One isoleucine of the target, an isochorismatase from Oscillospiraceae, lay where three helices of the starting minibinder converged. The structures and effects on binding described here were a computer model's plausible estimates, and none was measured.

Target sequence: MPDHNALLVIELQNDFLWEQRKEKFPYPTEALIQAVNAEIDARSADGWDVIYIAQIFPDTPSNHIIFDFCIEGTEGAKLYSGLHVASELYFEKNVADTFLAKDFAAFMEQQGYSHIELCGTDEAGSIAATAKGALKTGAAVSIRKNCVASRFPANKLAPIRYELKTLGVQYV

Starting binder: MSLLERFLRLSRRGRELLIEIGEMQARAEEEEIDPVVSAIEIIRTLEERGLEEEFDSFFEEERRRRR

Predicted structure:
Amino acid sequence: MPDHNALLVIELQNDFLWEQRKEKFPYPTEALIQAVNAEIDARSADGWDVIYIAQIFPDTPSNHIIFDFCIEGTEGAKLYSGLHVASELYFEKNVADTFLAKDFAAFMEQQGYSHIELCGTDEAGSIAATAKGALKTGAAVSIRKNCVASRFPANKLAPIRYELKTLGVQYV
Amino acid sequence: MSLLERFLRLSRRGRELLIEIGEMQARAEEEEIDPVVSAIEIIRTLEERGLEEEFDSFFEEERRRRR
Repeated sequence: MPDHNALLVIELQNDFLWEQRKEKFPYPTEALIQAVNAEIDARSADGWDVIYIAQIFPDTPSNHIIFDFCIEGTEGAKLYSGLHVASELYFEKNVADTFLAKDFAAFMEQQGYSHIELCGTDEAGSIAATAKGALKTGAAVSIRKNCVASRFPANKLAPIRYELKTLGVQYV
Repeated sequence: MSLLERFLRLSRRGRELLIEIGEMQARAEEEEIDPVVSAIEIIRTLEERGLEEEFDSFFEEERRRRR
């Protein structure tokens, strides 16, 4: 069995996790970061690559007014300060499915991971899209339930989780 | 200049897209679309329709006012 495995840490950026952002992004920052940090530490100790993925939008007047989050060069776009940093593997994206980002896709193809685990936000957004992308690589794909968060209510999450499980994603 | 007057100075295509963007934002606020996914689509649509420069000019004054 190949032991080349990756933990993808997705969109754990200040703009999603700061207290002042809770009206728009009501993620449970303390609990989520505590769980993710434990997972980062455990997977790093097991020799997994820990890969950080950030959503980054261009710094334009329109982007600042229309949505004003994850803007290139802002403090809000940076990884959350309480997040453990176990590697220098860092990729930026402007797509939901991270595997559509050319640099990331090329890196993942070169590495040939046999198991890809996802954590971060949003379970219904980039997490779900990236999990589907990861399945296409032929890797085993898992999501650690306490290491993802969503702003969607349970009734909207249920069909998304069902689809992912049907496609072969393991919720652990 | 009032927001209505500025809106009417946009091209017809610009006005139509601004309305569409407002609808997309409302859906994201009602938890129908993830805000990140919505933002990705807005940027792609601006690029596809060639309206980036017009919208940047339109919003540049508002960005300065918010400082």

That isoleucine was Ile66, with residues numbered along each chain. Every swap was made in the binder, and each round was compared with the running best.

Round 1 tried A28S/V36S. The backbone of Ala28, in helix 2, had hydrogen-bonded to target Arg151, while Val36, in helix 3, lay against target Phe16, Gln55 and Phe69. After these swaps, the binder was predicted to bind far more loosely. No reliable pose emerged. Serine may have suited the phenylalanines poorly, but neither swap was isolated.

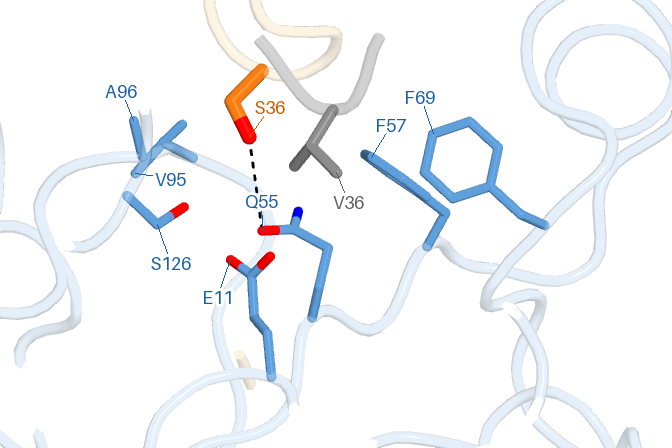
V36S near target Gln55, Phe57 and Phe69, with the old side chain gray, the new one orange and target residues blue. These views use one predicted model apiece and draw its polar contacts as dashes; the description keeps to bonds found in a majority of the models.

Round 2 combined A28G/I43R/D56N/R63L. Besides Ala28, it replaced Ile43, beside target Phe57, Asn63 and Phe67; Asp56, hydrogen-bonded to target Ser62; and Arg63, salt-bridged to target Asp59. The combination left a much weaker predicted binder, with no dependable pose. A charge among aromatic rings at position 43 was one possible cause.

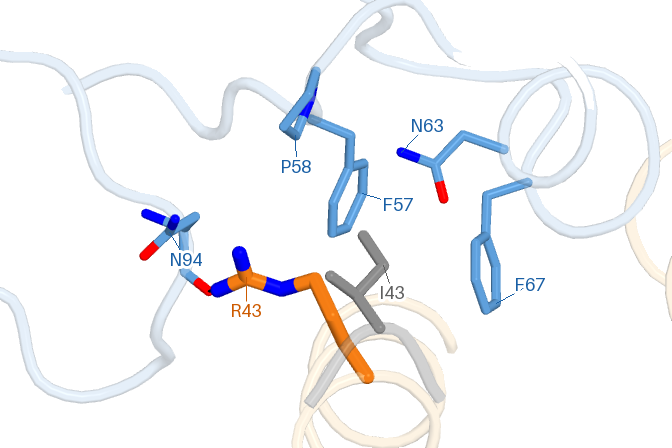
I43R near target Phe57, Asn63 and Phe67.

Round 3 made R63Y in helix 4. Beyond its salt bridge, the arginine had lain along target Pro61, His64 and Ile65, hydrogen-bonding to the histidine. The variant was predicted to be better able to bind and became the running best. Tyrosine covered the same patch and hydrogen-bonded to target Asp59, its rigid ring perhaps fitting better than a flexible chain.

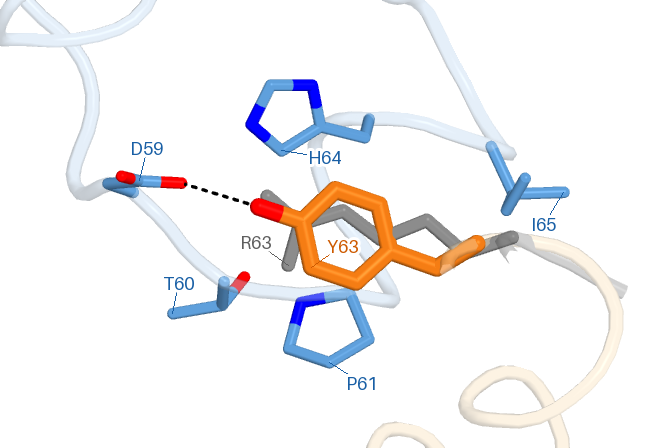
R63Y with target Asp59, Pro61, His64 and Ile65.

Round 4 tested D34E/I40F. Loop residue Asp34 had touched target Gly125, near the like-charged Asp122, and Ile40 had met target Gln55, Phe57 and Asn94 through Ala96. With these swaps included, the binder was expected to fall far short of the running best. Glutamate pressed against target Asp122, while phenylalanine retained only target Val95. Charge repulsion or an ill-fitting ring could have been responsible.

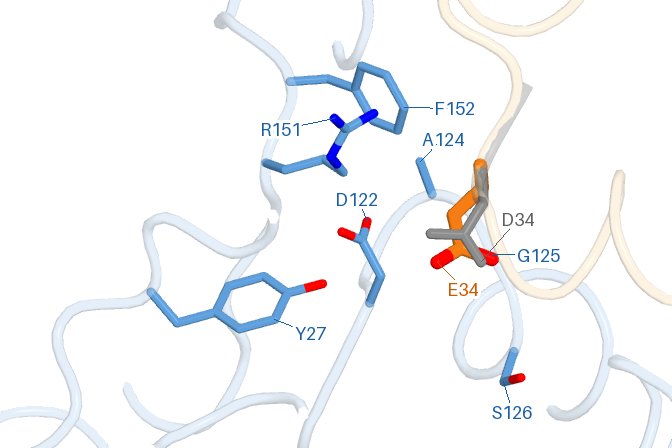
D34E near target Asp122, Gly125 and Phe152.

Round 5 introduced Q25E/E31D/I33W/V36L. Gln25 had hydrogen-bonded to the backbone of target Ile66, and the Glu31 backbone to target Lys156. Ile33 had grazed target Arg151 and Phe152, and Val36 had adjoined target Phe16 and Phe69. Afterward, predicted binding was far looser, and the pose was uncertain. The bulkier residues may have crowded the site, though no single swap could be blamed.

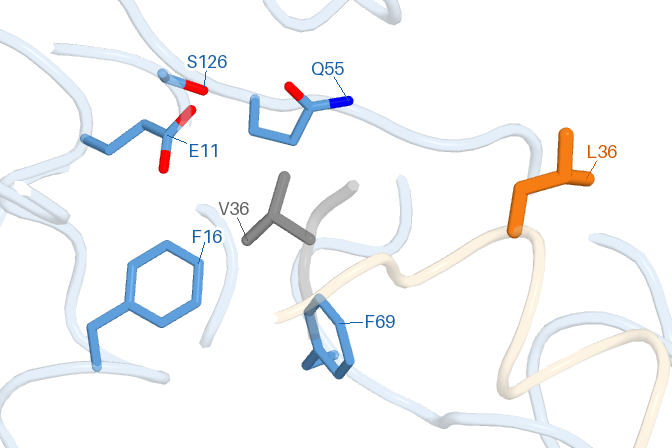
V36L, overlaid on the earlier pose, near target Phe16, Gln55 and Phe69.

Round 6 made E32M, at a loop residue that had only brushed target Phe152 and Lys156. This left an about equally good binder in the model and was not kept. Methionine settled against target Phe152 and Pro153, but the bond from binder Ala28 to target Arg151 disappeared, possibly offsetting the gain.

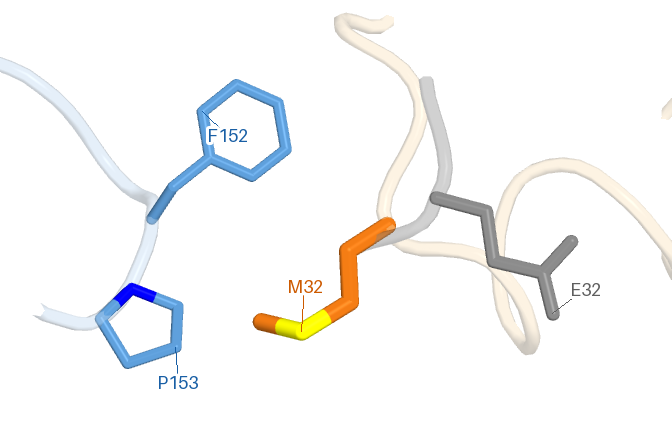
E32M beside target Phe152 and Pro153.

Round 7 tried V36Y, replacing the valine against target Phe16, Gln55 and Phe69. The variant was predicted to be far less able to bind. Tyrosine formed hydrogen bonds with target Gln55, Lys93 and Ser126, among others, but left Phe16, and nearby binder residues lost contacts. The pocket seemed to favor valine's compact shape over added polar bonds.

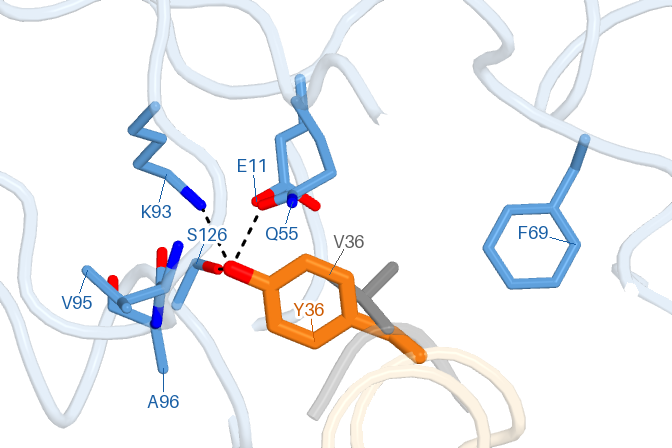
V36Y among target Gln55, Phe69, Lys93 and Ser126.

Round 8 paired R44I/F55Q. Arg44 had no lasting target contact, and the Phe55 backbone had hydrogen-bonded to target Ser62. With both included, the binder was expected to track the running best closely, and they were dropped. Ile44 made no steady contact and Gln55 only skimmed the serine, suggesting that neither original side chain was essential.

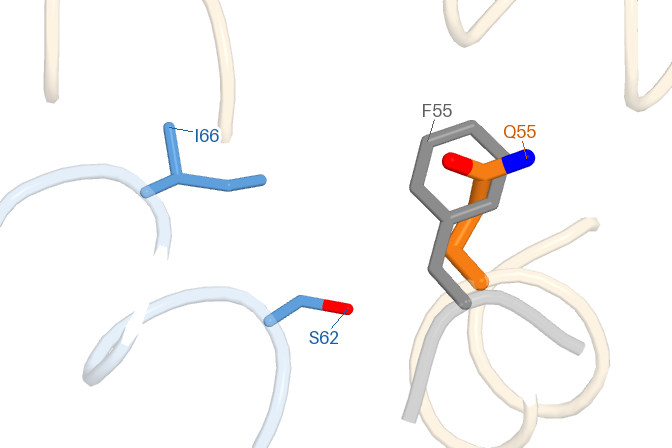
F55Q near target Ser62 and Ile66.

Round 9 tested A28P/Y63F, at residues hydrogen-bonded to target Arg151 and Asp59, respectively. After these swaps, the binder was predicted to bind much as before, and the running best stood. Both bonds vanished, but phenylalanine still covered target Pro61, His64 and Ile65, and binder Glu32 gained a salt bridge to target Arg151. The tyrosine hydroxyl appeared dispensable in this setting.

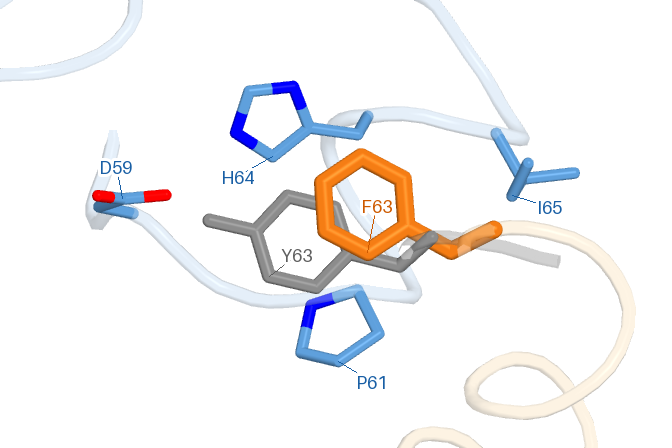
Y63F with target Asp59, Pro61, His64 and Ile65.

Round 10 combined A28P/A39G/I43L/R44Y. Ala28 had bonded to target Arg151, Ala39 and Ile43 had rested on target Phe57 and Phe67, and Arg44 had no steady partner. The set left a weaker predicted binder. Leucine preserved the isoleucine's contacts, but glycine scarcely reached the rings. Losing a methyl group and loosening helix 3 was a plausible, unisolated cause.

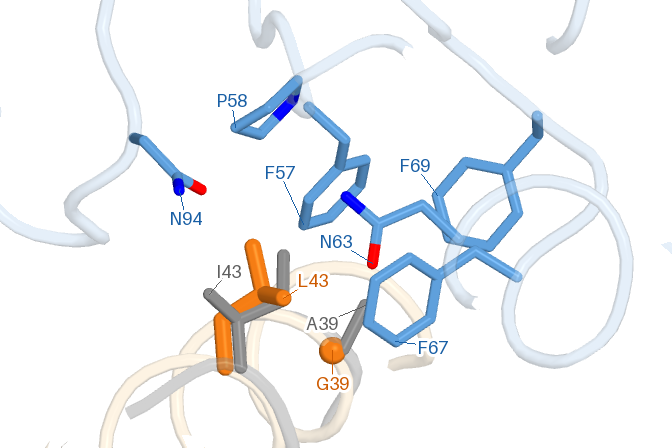
I43L and A39G near target Phe57, Asn63 and Phe67.

Round 11 made E31V at the end of helix 2, where the glutamate's backbone had bonded to target Lys156. The variant was predicted to be far less able to bind and had no trustworthy pose. The contacts did not explain this, since rounds 8 and 9 lost that bond harmlessly. Branched valine may have distorted the turn into the loop.

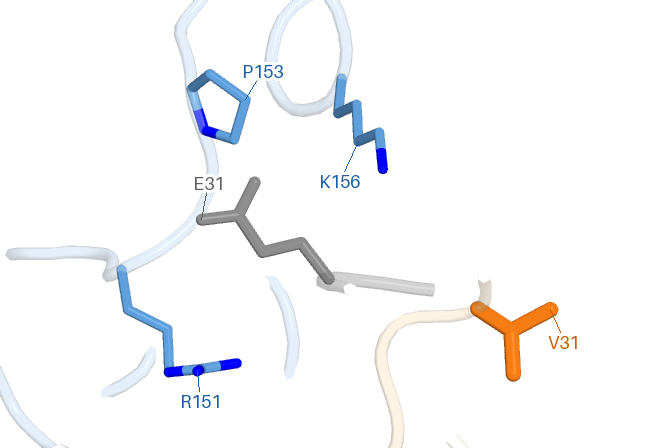
E31V, overlaid on the earlier pose, near target Arg151, Pro153 and Lys156.

Round 12 tried Q25L/D56N. Gln25 had bonded to the backbone of target Ile66, and Asp56 had touched target Pro61 while bonding to Ser62. With this pair, the binder was expected to outbind the running best, and both swaps were carried forward. Leucine made nonpolar contact with target Ile66, and asparagine kept the serine bonds without a charge. Either could have helped.

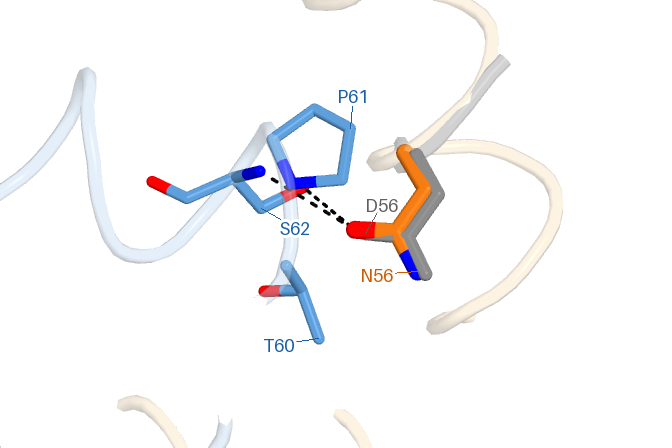
D56N beside target Pro61 and Ser62.

Round 13 made F55M, at the residue whose backbone bonded to target Ser62. After the swap, predicted binding was essentially unchanged, and the running best remained. Methionine kept the bond, as might be expected of a main-chain interaction.

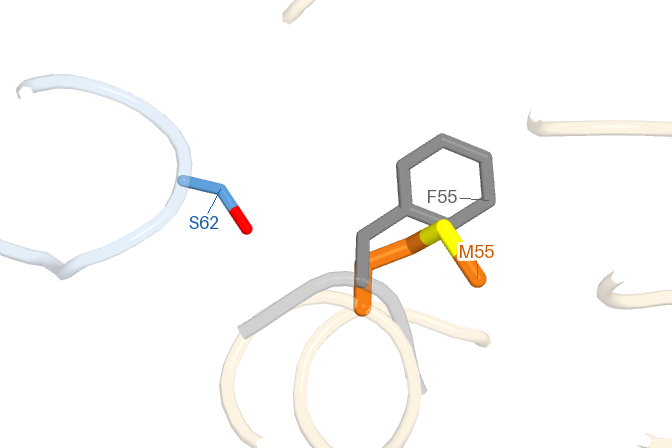
F55M beside target Ser62.

Round 14 tested Y63M, removing the ring that lay over target Pro61, His64 and Ile65. This left a weaker binder in the model. Methionine reached the same residues, so the contacts alone gave no explanation, although its flexibility may have been a cost.

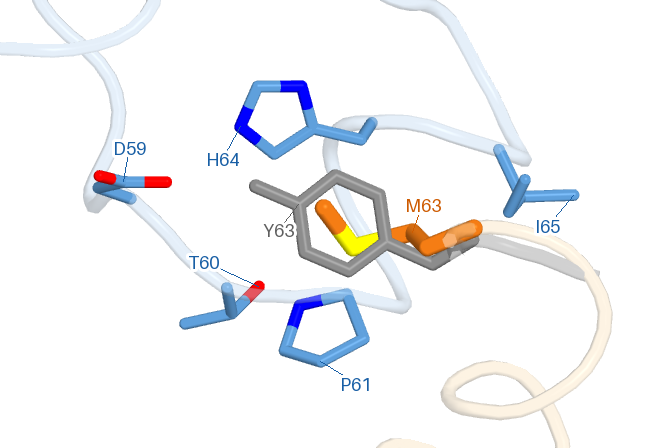
Y63M with target Pro61, His64 and Ile65.

Round 15 combined E32M/S38L/F55M/S57R. Glu32 had skimmed target Phe152 and Lys156, the Phe55 backbone had bonded to target Ser62, and neither binder serine had a steady partner. The variant was predicted to be better able to bind and became the running best. Met32 lay against target Phe152, Pro153 and Lys156, and binder Tyr63 gained a hydrogen bond to target His64. Each methionine had been neutral alone, so the gain may have needed the combination, or Leu38 and Arg57 acting indirectly, without steady target contact.

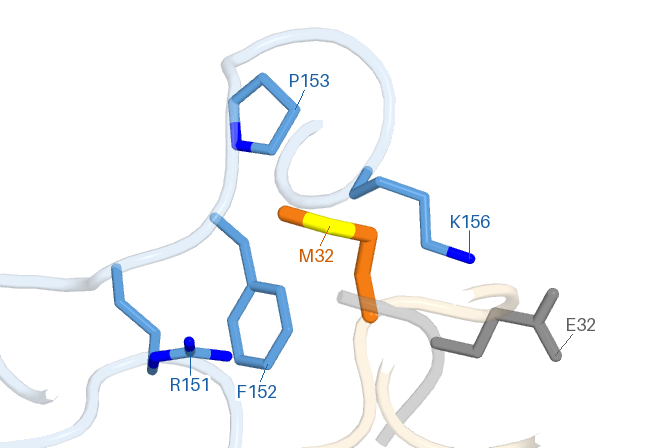
E32M with target Phe152, Pro153 and Lys156.

Round 16 introduced M32Q/T45A/E60A/Y63L. Met32 had covered target Phe152, Pro153 and Lys156, and Tyr63 target Pro61, His64 and Ile65. Glu60 had grazed that proline, while Thr45 had no regular contact. With these included, the binder was expected to stay level with the running best, which was retained. Gln32 kept only target Phe152. Leu63 lost target Pro61, but Ala60 closed against it, perhaps compensating.

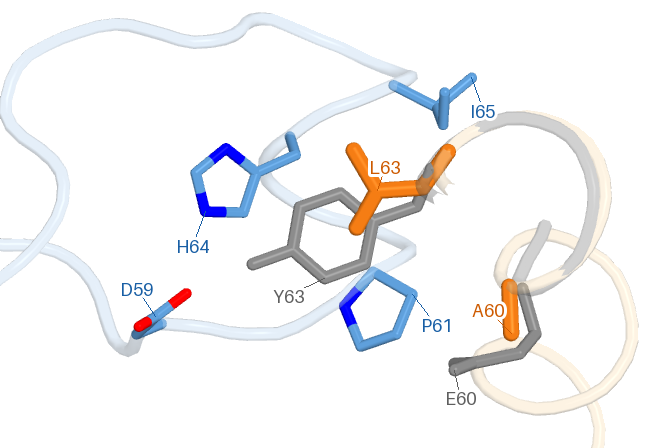
Y63L and E60A near target Pro61, His64 and Ile65.

Round 17 paired M55Y/Y63N. The Met55 backbone had bonded to target Ser62, and Tyr63 had spanned target Pro61, His64 and Ile65. After these swaps, the binder was predicted to bind far more loosely. Both new residues made only glancing contact, and binder Asn56 lost its backbone bond to target Ser62. Asparagine was probably too short and polar for position 63, though Tyr55 may have contributed.

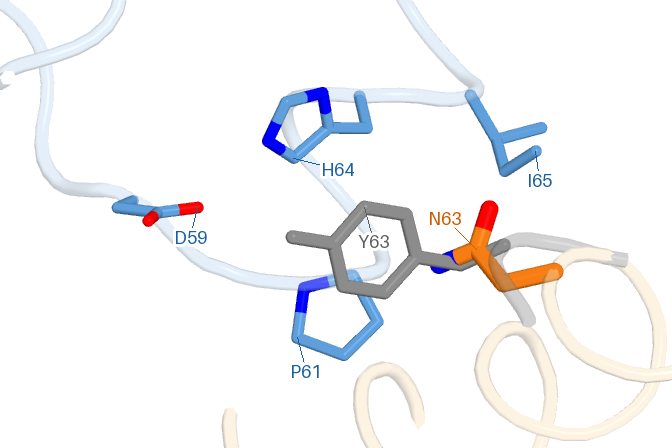
Y63N near target Pro61, His64 and Ile65.

The best design overall came from round 15 and carried Q25L/E32M/S38L/F55M/D56N/S57R/R63Y. It was predicted to bind far better than the start, with a confidently modelled interface.

Final binder: MSLLERFLRLSRRGRELLIEIGEMLARAEEEMIDPVVLAIEIIRTLEERGLEEEMNRFFEEEYRRRR

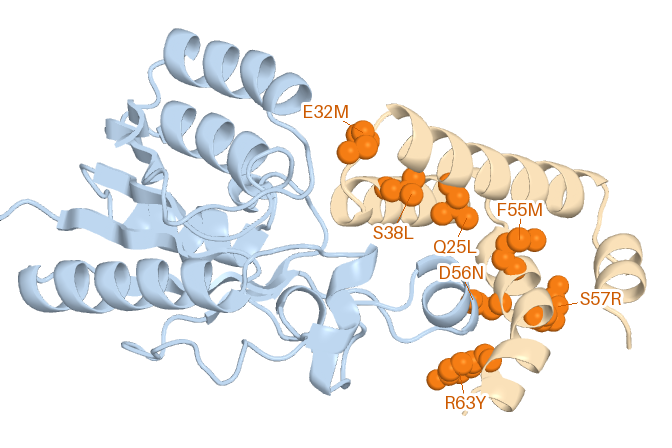
The final complex, with the target pale blue, the binder pale orange and side chains differing from the start as orange spheres.

The predictions favored a largely nonpolar helix 3, with compact Val36 against target Phe16 and Phe69, Ala39 and Ile43 over target Phe57 and Phe67, and Ile40 beside target Val95 and Ala96. Binder Ile21, Leu25, Ile42 and Phe59 enclosed target Ile66. In helix 4, Asn56 supplied hydrogen bonds to target Ser62, and position 63 did best with an aromatic ring over target Pro61, His64 and Ile65, although leucine sufficed in one combination. Positions 32 and 55 were more forgiving.

The predictions argued against tyrosine at binder position 36, valine at 31 and methionine at 63. With less certainty, because these came in combinations, they also disfavored other replacements of Val36, a longer acid near target Asp122, a ring at 40, glycine at 39, a charge at 43 and a short polar residue at 63.